The target is zebrafish (Danio rerio) Band 4.1-like protein 4 (epb41l4a).

Target sequence: FYCEVLLLDESKLILTTQQQGIKKSTRGSVVLDYVFSHVNLAETEYFGVRYCDRSHQTFWLDPSKTLAEHKDLIATGPPYTLYFGVKFYAEDPGKLKEEITRYQFFLQVKQDVLQGRLPCAFNISAQLAALAIQSELGDYDPYKHTAGYVSEYRFVPDQKEDLEDSIEQIHKTLLGQVPAEAENNYLAIAKTLEMYGVDLHPVFGEKQAEYFLGLTPVGVVVYKNKTQVGKYFWPRITKVYFKETQFELRVLGRDCNETSFFFDAASKTACKNLWKCCVEHHTFFRMPE

Starting nanobody, numbered sequentially along the chain: ELQLVESGGGLVQAGGSLTVSCAASGFTFSDYAMGWSRQAPGKERELVAGITSGGWTYYADTVKGRFTISRDNAKNTLYLQMNSLKPEDTAMYYCAAGDEGTYTIHPDEYDYWGQGTQVTVSG

Structure prediction before any mutation:
Amino acid sequence: FYCEVLLLDESKLILTTQQQGIKKSTRGSVVLDYVFSHVNLAETEYFGVRYCDRSHQTFWLDPSKTLAEHKDLIATGPPYTLYFGVKFYAEDPGKLKEEITRYQFFLQVKQDVLQGRLPCAFNISAQLAALAIQSELGDYDPYKHTAGYVSEYRFVPDQKEDLEDSIEQIHKTLLGQVPAEAENNYLAIAKTLEMYGVDLHPVFGEKQAEYFLGLTPVGVVVYKNKTQVGKYFWPRITKVYFKETQFELRVLGRDCNETSFFFDAASKTACKNLWKCCVEHHTFFRMPE
Amino acid sequence: ELQLVESGGGLVQAGGSLTVSCAASGFTFSDYAMGWSRQAPGKERELVAGITSGGWTYYADTVKGRFTISRDNAKNTLYLQMNSLKPEDTAMYYCAAGDEGTYTIHPDEYDYWGQGTQVTVSG
């Protein structure tokens, strides 16, 4: 067994039979524990390890299953590639107890912005990028930060010179913010964005109409053509069910009547994965209540 | 022939603890969602706790923090640990099974039930 776990700081953790004793009979929890120990996390409940199948679908490694039981993972290798990341986005990451947990959230959300998963308007992009630079470089210093220094870094998918100029001007205003403070301020802004913590799953409605279901910290959001067309909070969801390729979400309305919404996934595997992720989110985000 | 047999009910003092169990046979236990429902005299059956085929648990608000559902797939057995029992918890407790995709607060969404075990909490 040979796998590479890609971490959020762009480093790799190599896990092998020879070094860690990891075999196909090893449970996912053992792999997760190695990763969590390596990044020094105690608040591990927010995090997981993902893999992609040959069809480019993503799955979370199940801690209760053996690696051999992850058939879609096993089919991709050896070698195997795993991705450490935030599985459940805290609604308020500022309330996370440990700085190392907030740092990992910061790295994840920074990646989400850079990869276009978390869209931001120009002004928000400039503020986020300035906070990221403050964390990475510290205070603006005209002897170290020569003209065009922002262009050496990437913060958003379409980073143009006018944005980079705005980032520099904001960076100059952040004097005295230590890295942990800048990272917390980054998260405080990012948590307010519409797509923060949204796990998108493609589905089909009636007449094969295309939708996405977004699993979010507050509930399930239905998207059509990148527009929110429904939002169902976790406390109002009374049933999450799948059979074959059909997914059912049942919600309690304000009138105390329940309504079921039906969607089809592209495959049985995609449907079961959507169901599993939805149940995991419902369970996780209902616990504080 | 699918069978669910509850046991472990009895009389317990308020504030006490009790574990009920459900022995399952006639199906691949690990593929099923399992749950506990209860019915007090003159009341409708309510789902108390559920556990998915993958081990995710959920609880009615009235028992959250006091009751713990668990499953042992090797022994084909479902458990409900009940702590800090109240007289309001007095009911017939039923084991329930639903297919793999079941995750619901409604006991009637489960396909199979046992005959129940009585739990009585005295004041």

Every structure and binding outcome described here is computed, not measured.

Do the binder mutations Ser53Phe, Trp56Lys, Thr102Leu, Tyr103Gln and Thr104Tyr together weaken binding?

Prediction: Yes, greatly, so the starting design stays. Originally, binder Tyr103 in CDR3 pairs its backbone with target Val240, rests against Val240, Val279 and His282, and hydrogen-bonds to His282 and Thr283. Binder Thr104 engages target Thr238 and Lys239, while binder Trp56 in CDR2 covers target Val279, Glu280 and Thr283. Binder Ser53 and Thr102 only graze the surface. The variant has no reliably modelled placement, so its contacts are unknown and no single mutation can be blamed.

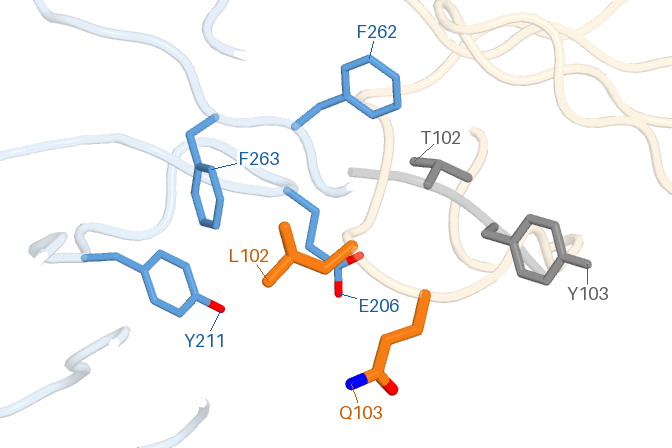
Tyr103Gln and Thr102Leu, with the old binder overlaid on the new pose, showing old side chains in gray, new ones in orange, and target Glu206, Tyr211, Phe262 and Phe263 in blue. Each close-up shows one of several predicted models, with close polar atoms joined by dashes; only those that persist from model to model count as bonds in the text.

Is it correct to say that the Gly54Arg and Trp56Tyr variant binds better than the starting design?

Prediction: No, it does far worse and is dropped. Neither new residue keeps a stable contact, so the tryptophan's packing and its hydrogen bond to target Glu280 go unreplaced. Arginine may also be unwelcome near the target's lysines.

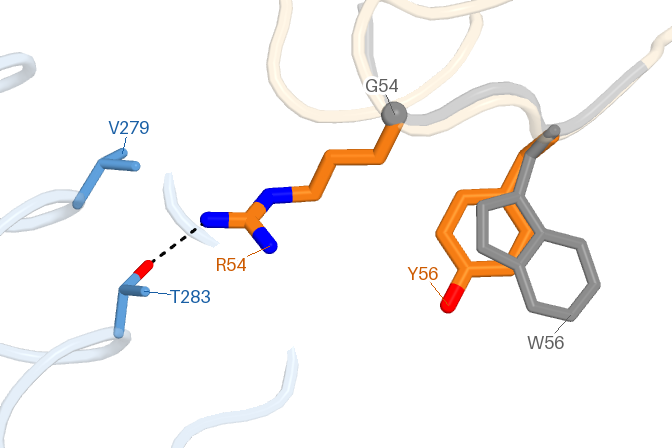
Trp56Tyr and Gly54Arg with target Val279 and Thr283, the old binder overlaid on the new pose.

Is binding increased, decreased or unchanged by Gly50Tyr, Gly54Glu, Trp56Ala, Lys64Ser and Asp108Glu?

Prediction: Slightly increased, and all five mutations carry forward. Where binder Gly54 only brushes target Ser64, Glu54 forms salt bridges with target Lys65, Lys272 and Lys276 and lies against Trp275 and Lys276. This positive cluster plausibly outweighs repulsion from nearby target Asp62, although the mutation is not tested alone.

Binder Ala56 gives up most of the tryptophan's contact, and binder position 64 loses its hydrogen bond to the backbone of target Arg286. Binder Tyr58 now leans on that arginine, while positions 50 and 108 stay out of steady contact.

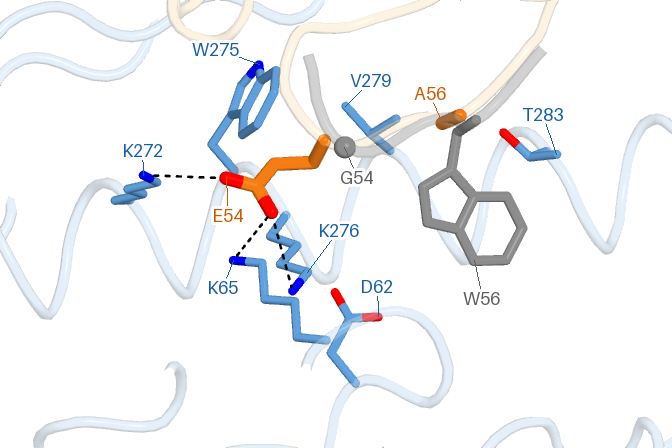
Gly54Glu and Trp56Ala with target Asp62, Lys65, Lys272, Trp275, Lys276, Val279 and Thr283.

Is Ser53Leu harmful or helpful to the complex?

Prediction: Very harmful, so serine stays. Binder Ser53 lightly touches target Trp275, whereas leucine finds no lasting partner. Next door, binder Glu54 loses its salt bridge to target Lys65 and its packing against Trp275, and binder Tyr58 comes off target Arg286. New backbone hydrogen bonds from binder Glu54 and Thr57 to target Ser64 and Thr283, respectively, do not compensate. The larger side chain probably shifts CDR2.

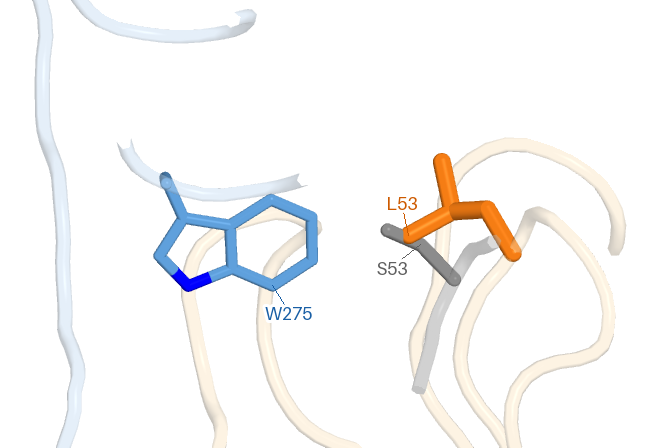
Ser53Leu with target Trp275.

Would swapping the best design so far for its Tyr50Leu variant improve binding?

Prediction: Yes, it is an improvement, and Leu50 is kept. Neither side chain steadily touches the target, but binder Asp61 regains a salt bridge with target Arg286 that the starting design has. The benefit seems indirect: leucine may fit within the nanobody better than a bulky aromatic ring.

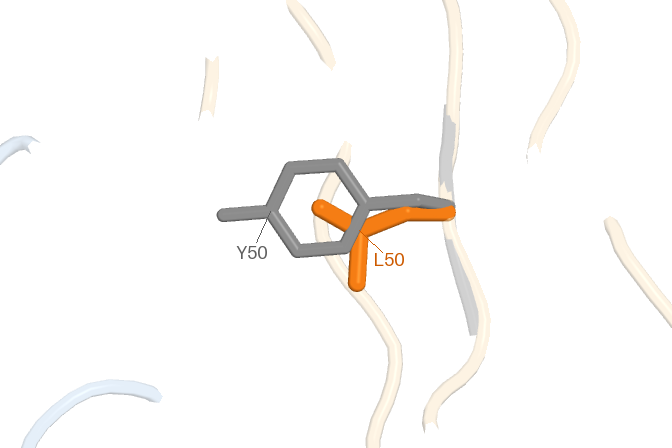
Tyr50Leu, with no target residue close enough to draw.

Tighter or looser binding after Leu50Met and Ala96Val?

Prediction: Neither, really, and the best design so far stands. Neither position engages the target before or after. Binder Thr57 gains a backbone hydrogen bond to target Thr283, while binder Tyr58 loses its packing against target His282.

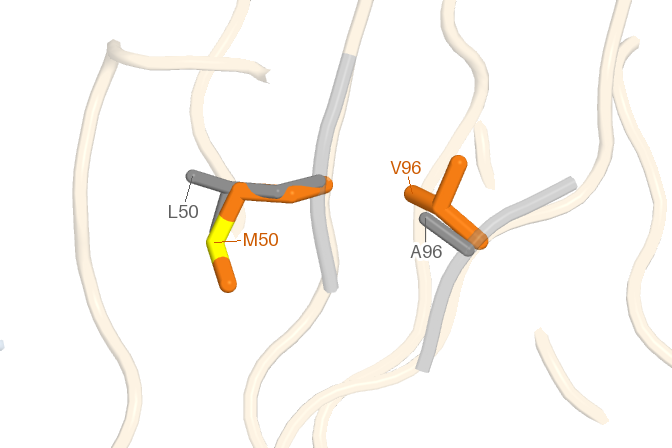
Leu50Met and Ala96Val, with no target residue in drawing range.

Do Gly55Arg, Ser64Glu and Ala96Val in the binder weaken binding?

Prediction: No, binding looks unaffected, and the variant is set aside. Unlike glycine, Arg55 reaches target Ser64 and Lys65, but only just. Binder position 64 skims target Met287 with either side chain, and binder position 96 still has no partner. The backbone hydrogen bond from binder Thr57 to target Thr283 appears again without evident benefit.

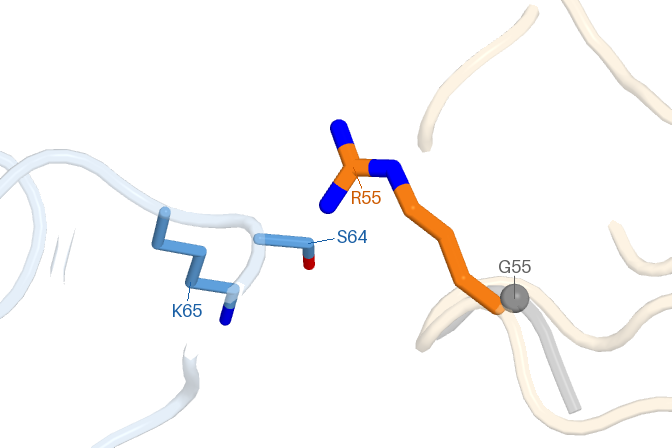
Gly55Arg with target Ser64 and Lys65.

Is it fair to say that the Gly55Arg and Glu108Asp variant outperforms the best design so far?

Prediction: No, it is on par and is not adopted. Binder Arg55 adds only a glancing contact with target Ser64. Shortening the acid at binder position 108 preserves its charge, and neither form holds on to the target.

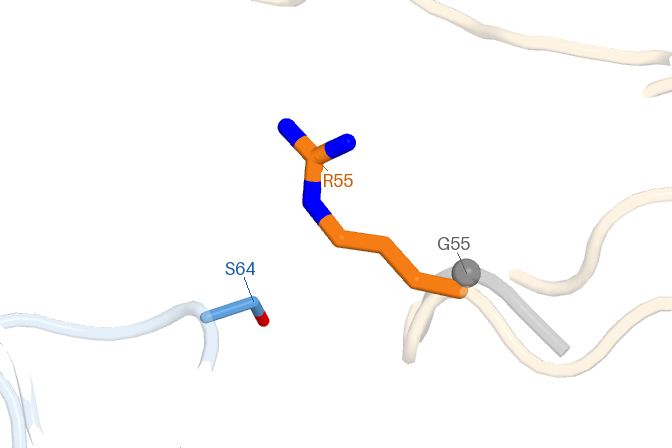
Gly55Arg with target Ser64.

Does Gly98Ser leave binding increased, decreased or unchanged?

Prediction: Slightly decreased, so glycine remains. Neither residue has a stable target contact, so the contacts do not explain the result. Glycine may allow a CDR3 backbone shape that serine adopts less easily.

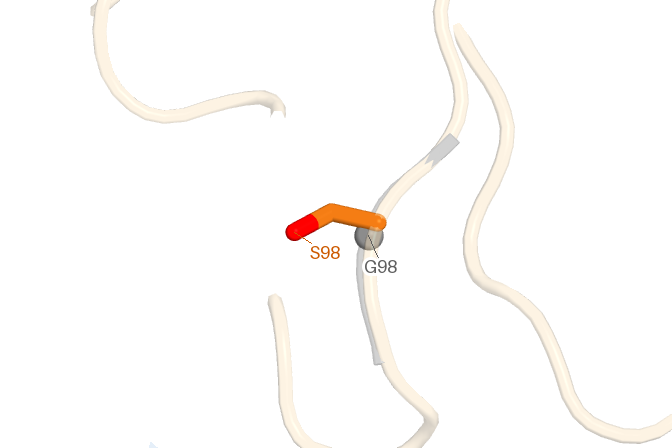
Gly98Ser, with no target residue near enough to show.

Are the binder mutations Gly55Arg, Ser64Glu and Ile105Met harmful or helpful together?

Prediction: Slightly helpful, and all three carry forward. Binder Ile105 lies against target Thr238 and pairs with its backbone, whereas Met105 merely grazes it. Binder Arg55 brushes target Ser64, binder position 64 loses its faint contact with target Met287, and binder Asp61 loses its salt bridge with target Arg286. In return, binder Tyr103 settles against target Thr283.

These contacts do not readily explain a gain. The first two mutations are neutral alongside Ala96Val, which points toward Met105 without isolating it.

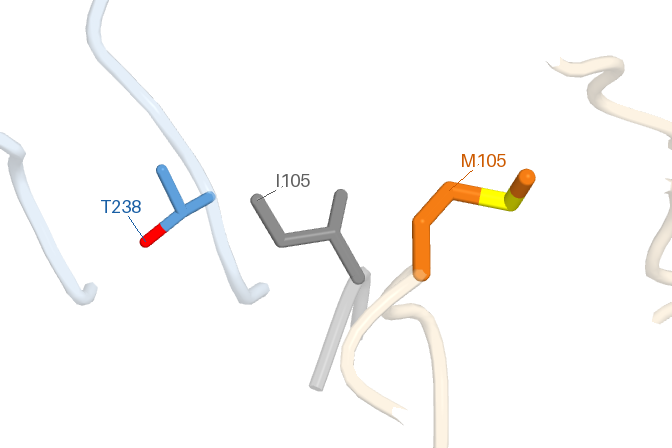
Ile105Met with target Thr238.

Would replacing the best design so far with its Leu50Met, Glu64Ser and Glu108Asp variant improve binding?

Prediction: No, it is a sideways move and is not kept. None of these binder positions has a steady target contact in either form. Binder Tyr103 trades its packing against target Thr283 for a hydrogen bond to the same residue.

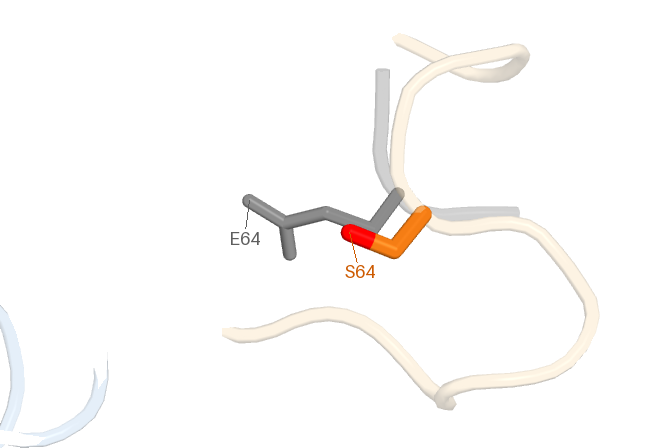
Glu64Ser, with no target residue close enough to draw.

Is binding tighter or looser after Leu50Met, Ala56Ser and Glu108Asp?

Prediction: Neither, so the best design so far is unchanged. Binder Ala56 skims target Val279, and serine extends that light touch to Glu280 and Thr283. The other two positions remain disengaged. Binder Thr57 gains a backbone hydrogen bond to target Arg286, and binder Tyr103 makes the same trade at target Thr283, with no apparent net effect.

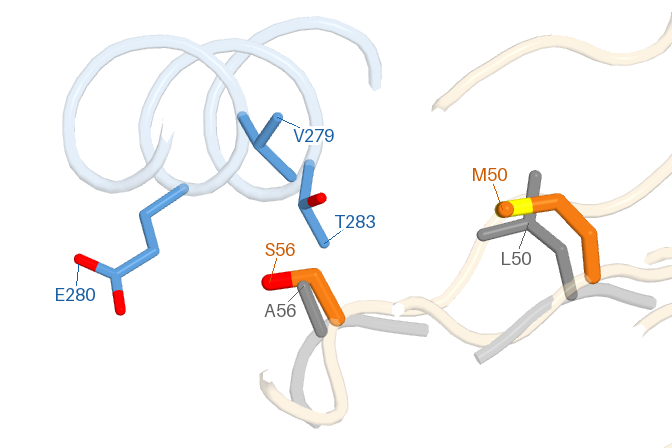
Ala56Ser and Leu50Met with target Val279, Glu280 and Thr283.

Do Leu50Met and Glu108Asp by themselves weaken binding?

Prediction: No, binding looks about the same, and the pair is not retained. Both are conservative changes without lasting target contacts, and binder Tyr103 again switches from packing to hydrogen bonding with target Thr283. Comparison with the previous two variants suggests that Glu64Ser and Ala56Ser each matter little.

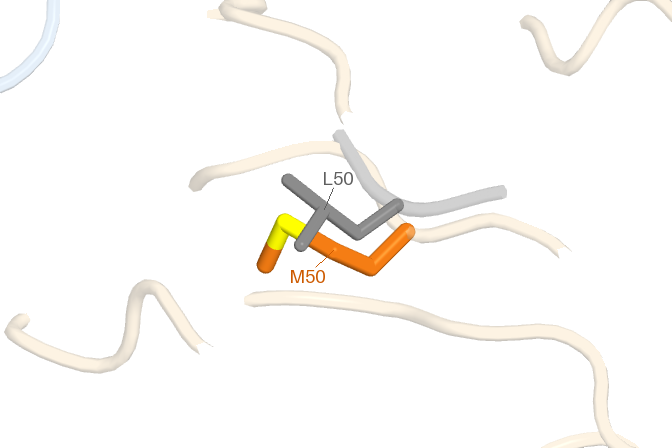
Leu50Met, with no target residue in drawing range.

Is it correct to say that the His106Arg variant outperforms the best design so far?

Prediction: No, the two are level, and histidine stays. Binder His106 rests against target Glu258 and hydrogen-bonds to it. Arginine makes a salt bridge instead, but brings its positive charge close to target Arg250, so attraction and repulsion may cancel. Similarly, target Glu289 gains a hydrogen bond from binder Tyr58 but comes near the like charge of binder Glu64.

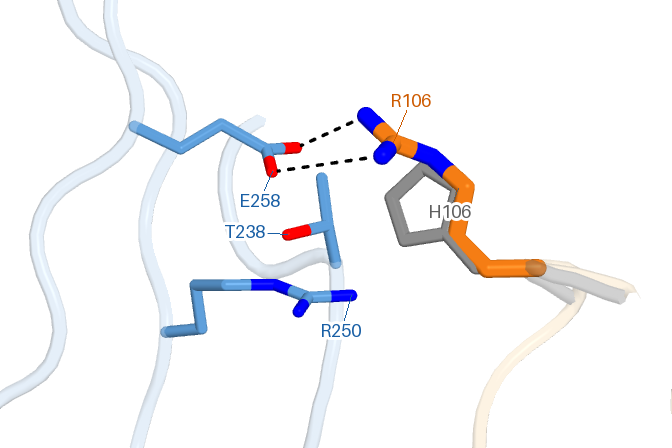
His106Arg with target Thr238, Arg250 and Glu258.

The best design overall carries Gly50Leu, Gly54Glu, Gly55Arg, Trp56Ala, Lys64Glu, Ile105Met and Asp108Glu. It is predicted to bind far better than the starting nanobody, with a confidently modelled interface.

Final sequence: ELQLVESGGGLVQAGGSLTVSCAASGFTFSDYAMGWSRQAPGKERELVALITSERATYYADTVEGRFTISRDNAKNTLYLQMNSLKPEDTAMYYCAAGDEGTYTMHPEEYDYWGQGTQVTVSG

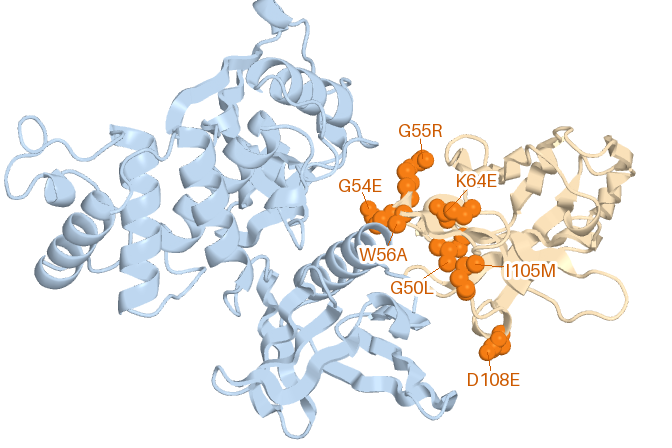
The whole final complex, with the target in pale blue, the binder in pale orange, and side chains that differ from the start as orange spheres.

Against this target, the predictions favor a CDR3 that runs along the strand from target Thr238 to Phe242, with binder Gly101 and Tyr103 pairing their backbones with target Phe242 and Val240. The tyrosine's ring also reaches the target helix at Val279, His282 and Thr283. Polar and acidic binder residues surround it: Asp99 meets target Tyr241, Glu100 meets target Phe242 and Lys272, Thr104 meets target Thr238 and Lys239, and Glu109 bridges to target Lys239 and Arg250. These roles come from modelled contacts, as none is tested singly. Histidine or arginine serves at binder position 106, opposite target Glu258.

In the binder's CDR2, the favored pattern is an acid at 54 facing target Lys65, Lys272 and Lys276, with Thr52 against target Trp275 and the Tyr58 ring against target Arg286 and His282. Binder position 50 does better with leucine than tyrosine, and methionine appears comparable to leucine. With Glu54 present, a small residue suffices at 56.

The predictions argue against bulk at binder position 53, combining Arg54 with Tyr56, changing Tyr103 and its neighbors together with CDR2, and, more mildly, serine in place of Gly98. Even binder positions with little or no target contact can shift predicted binding, probably by shaping the loops that carry the interface.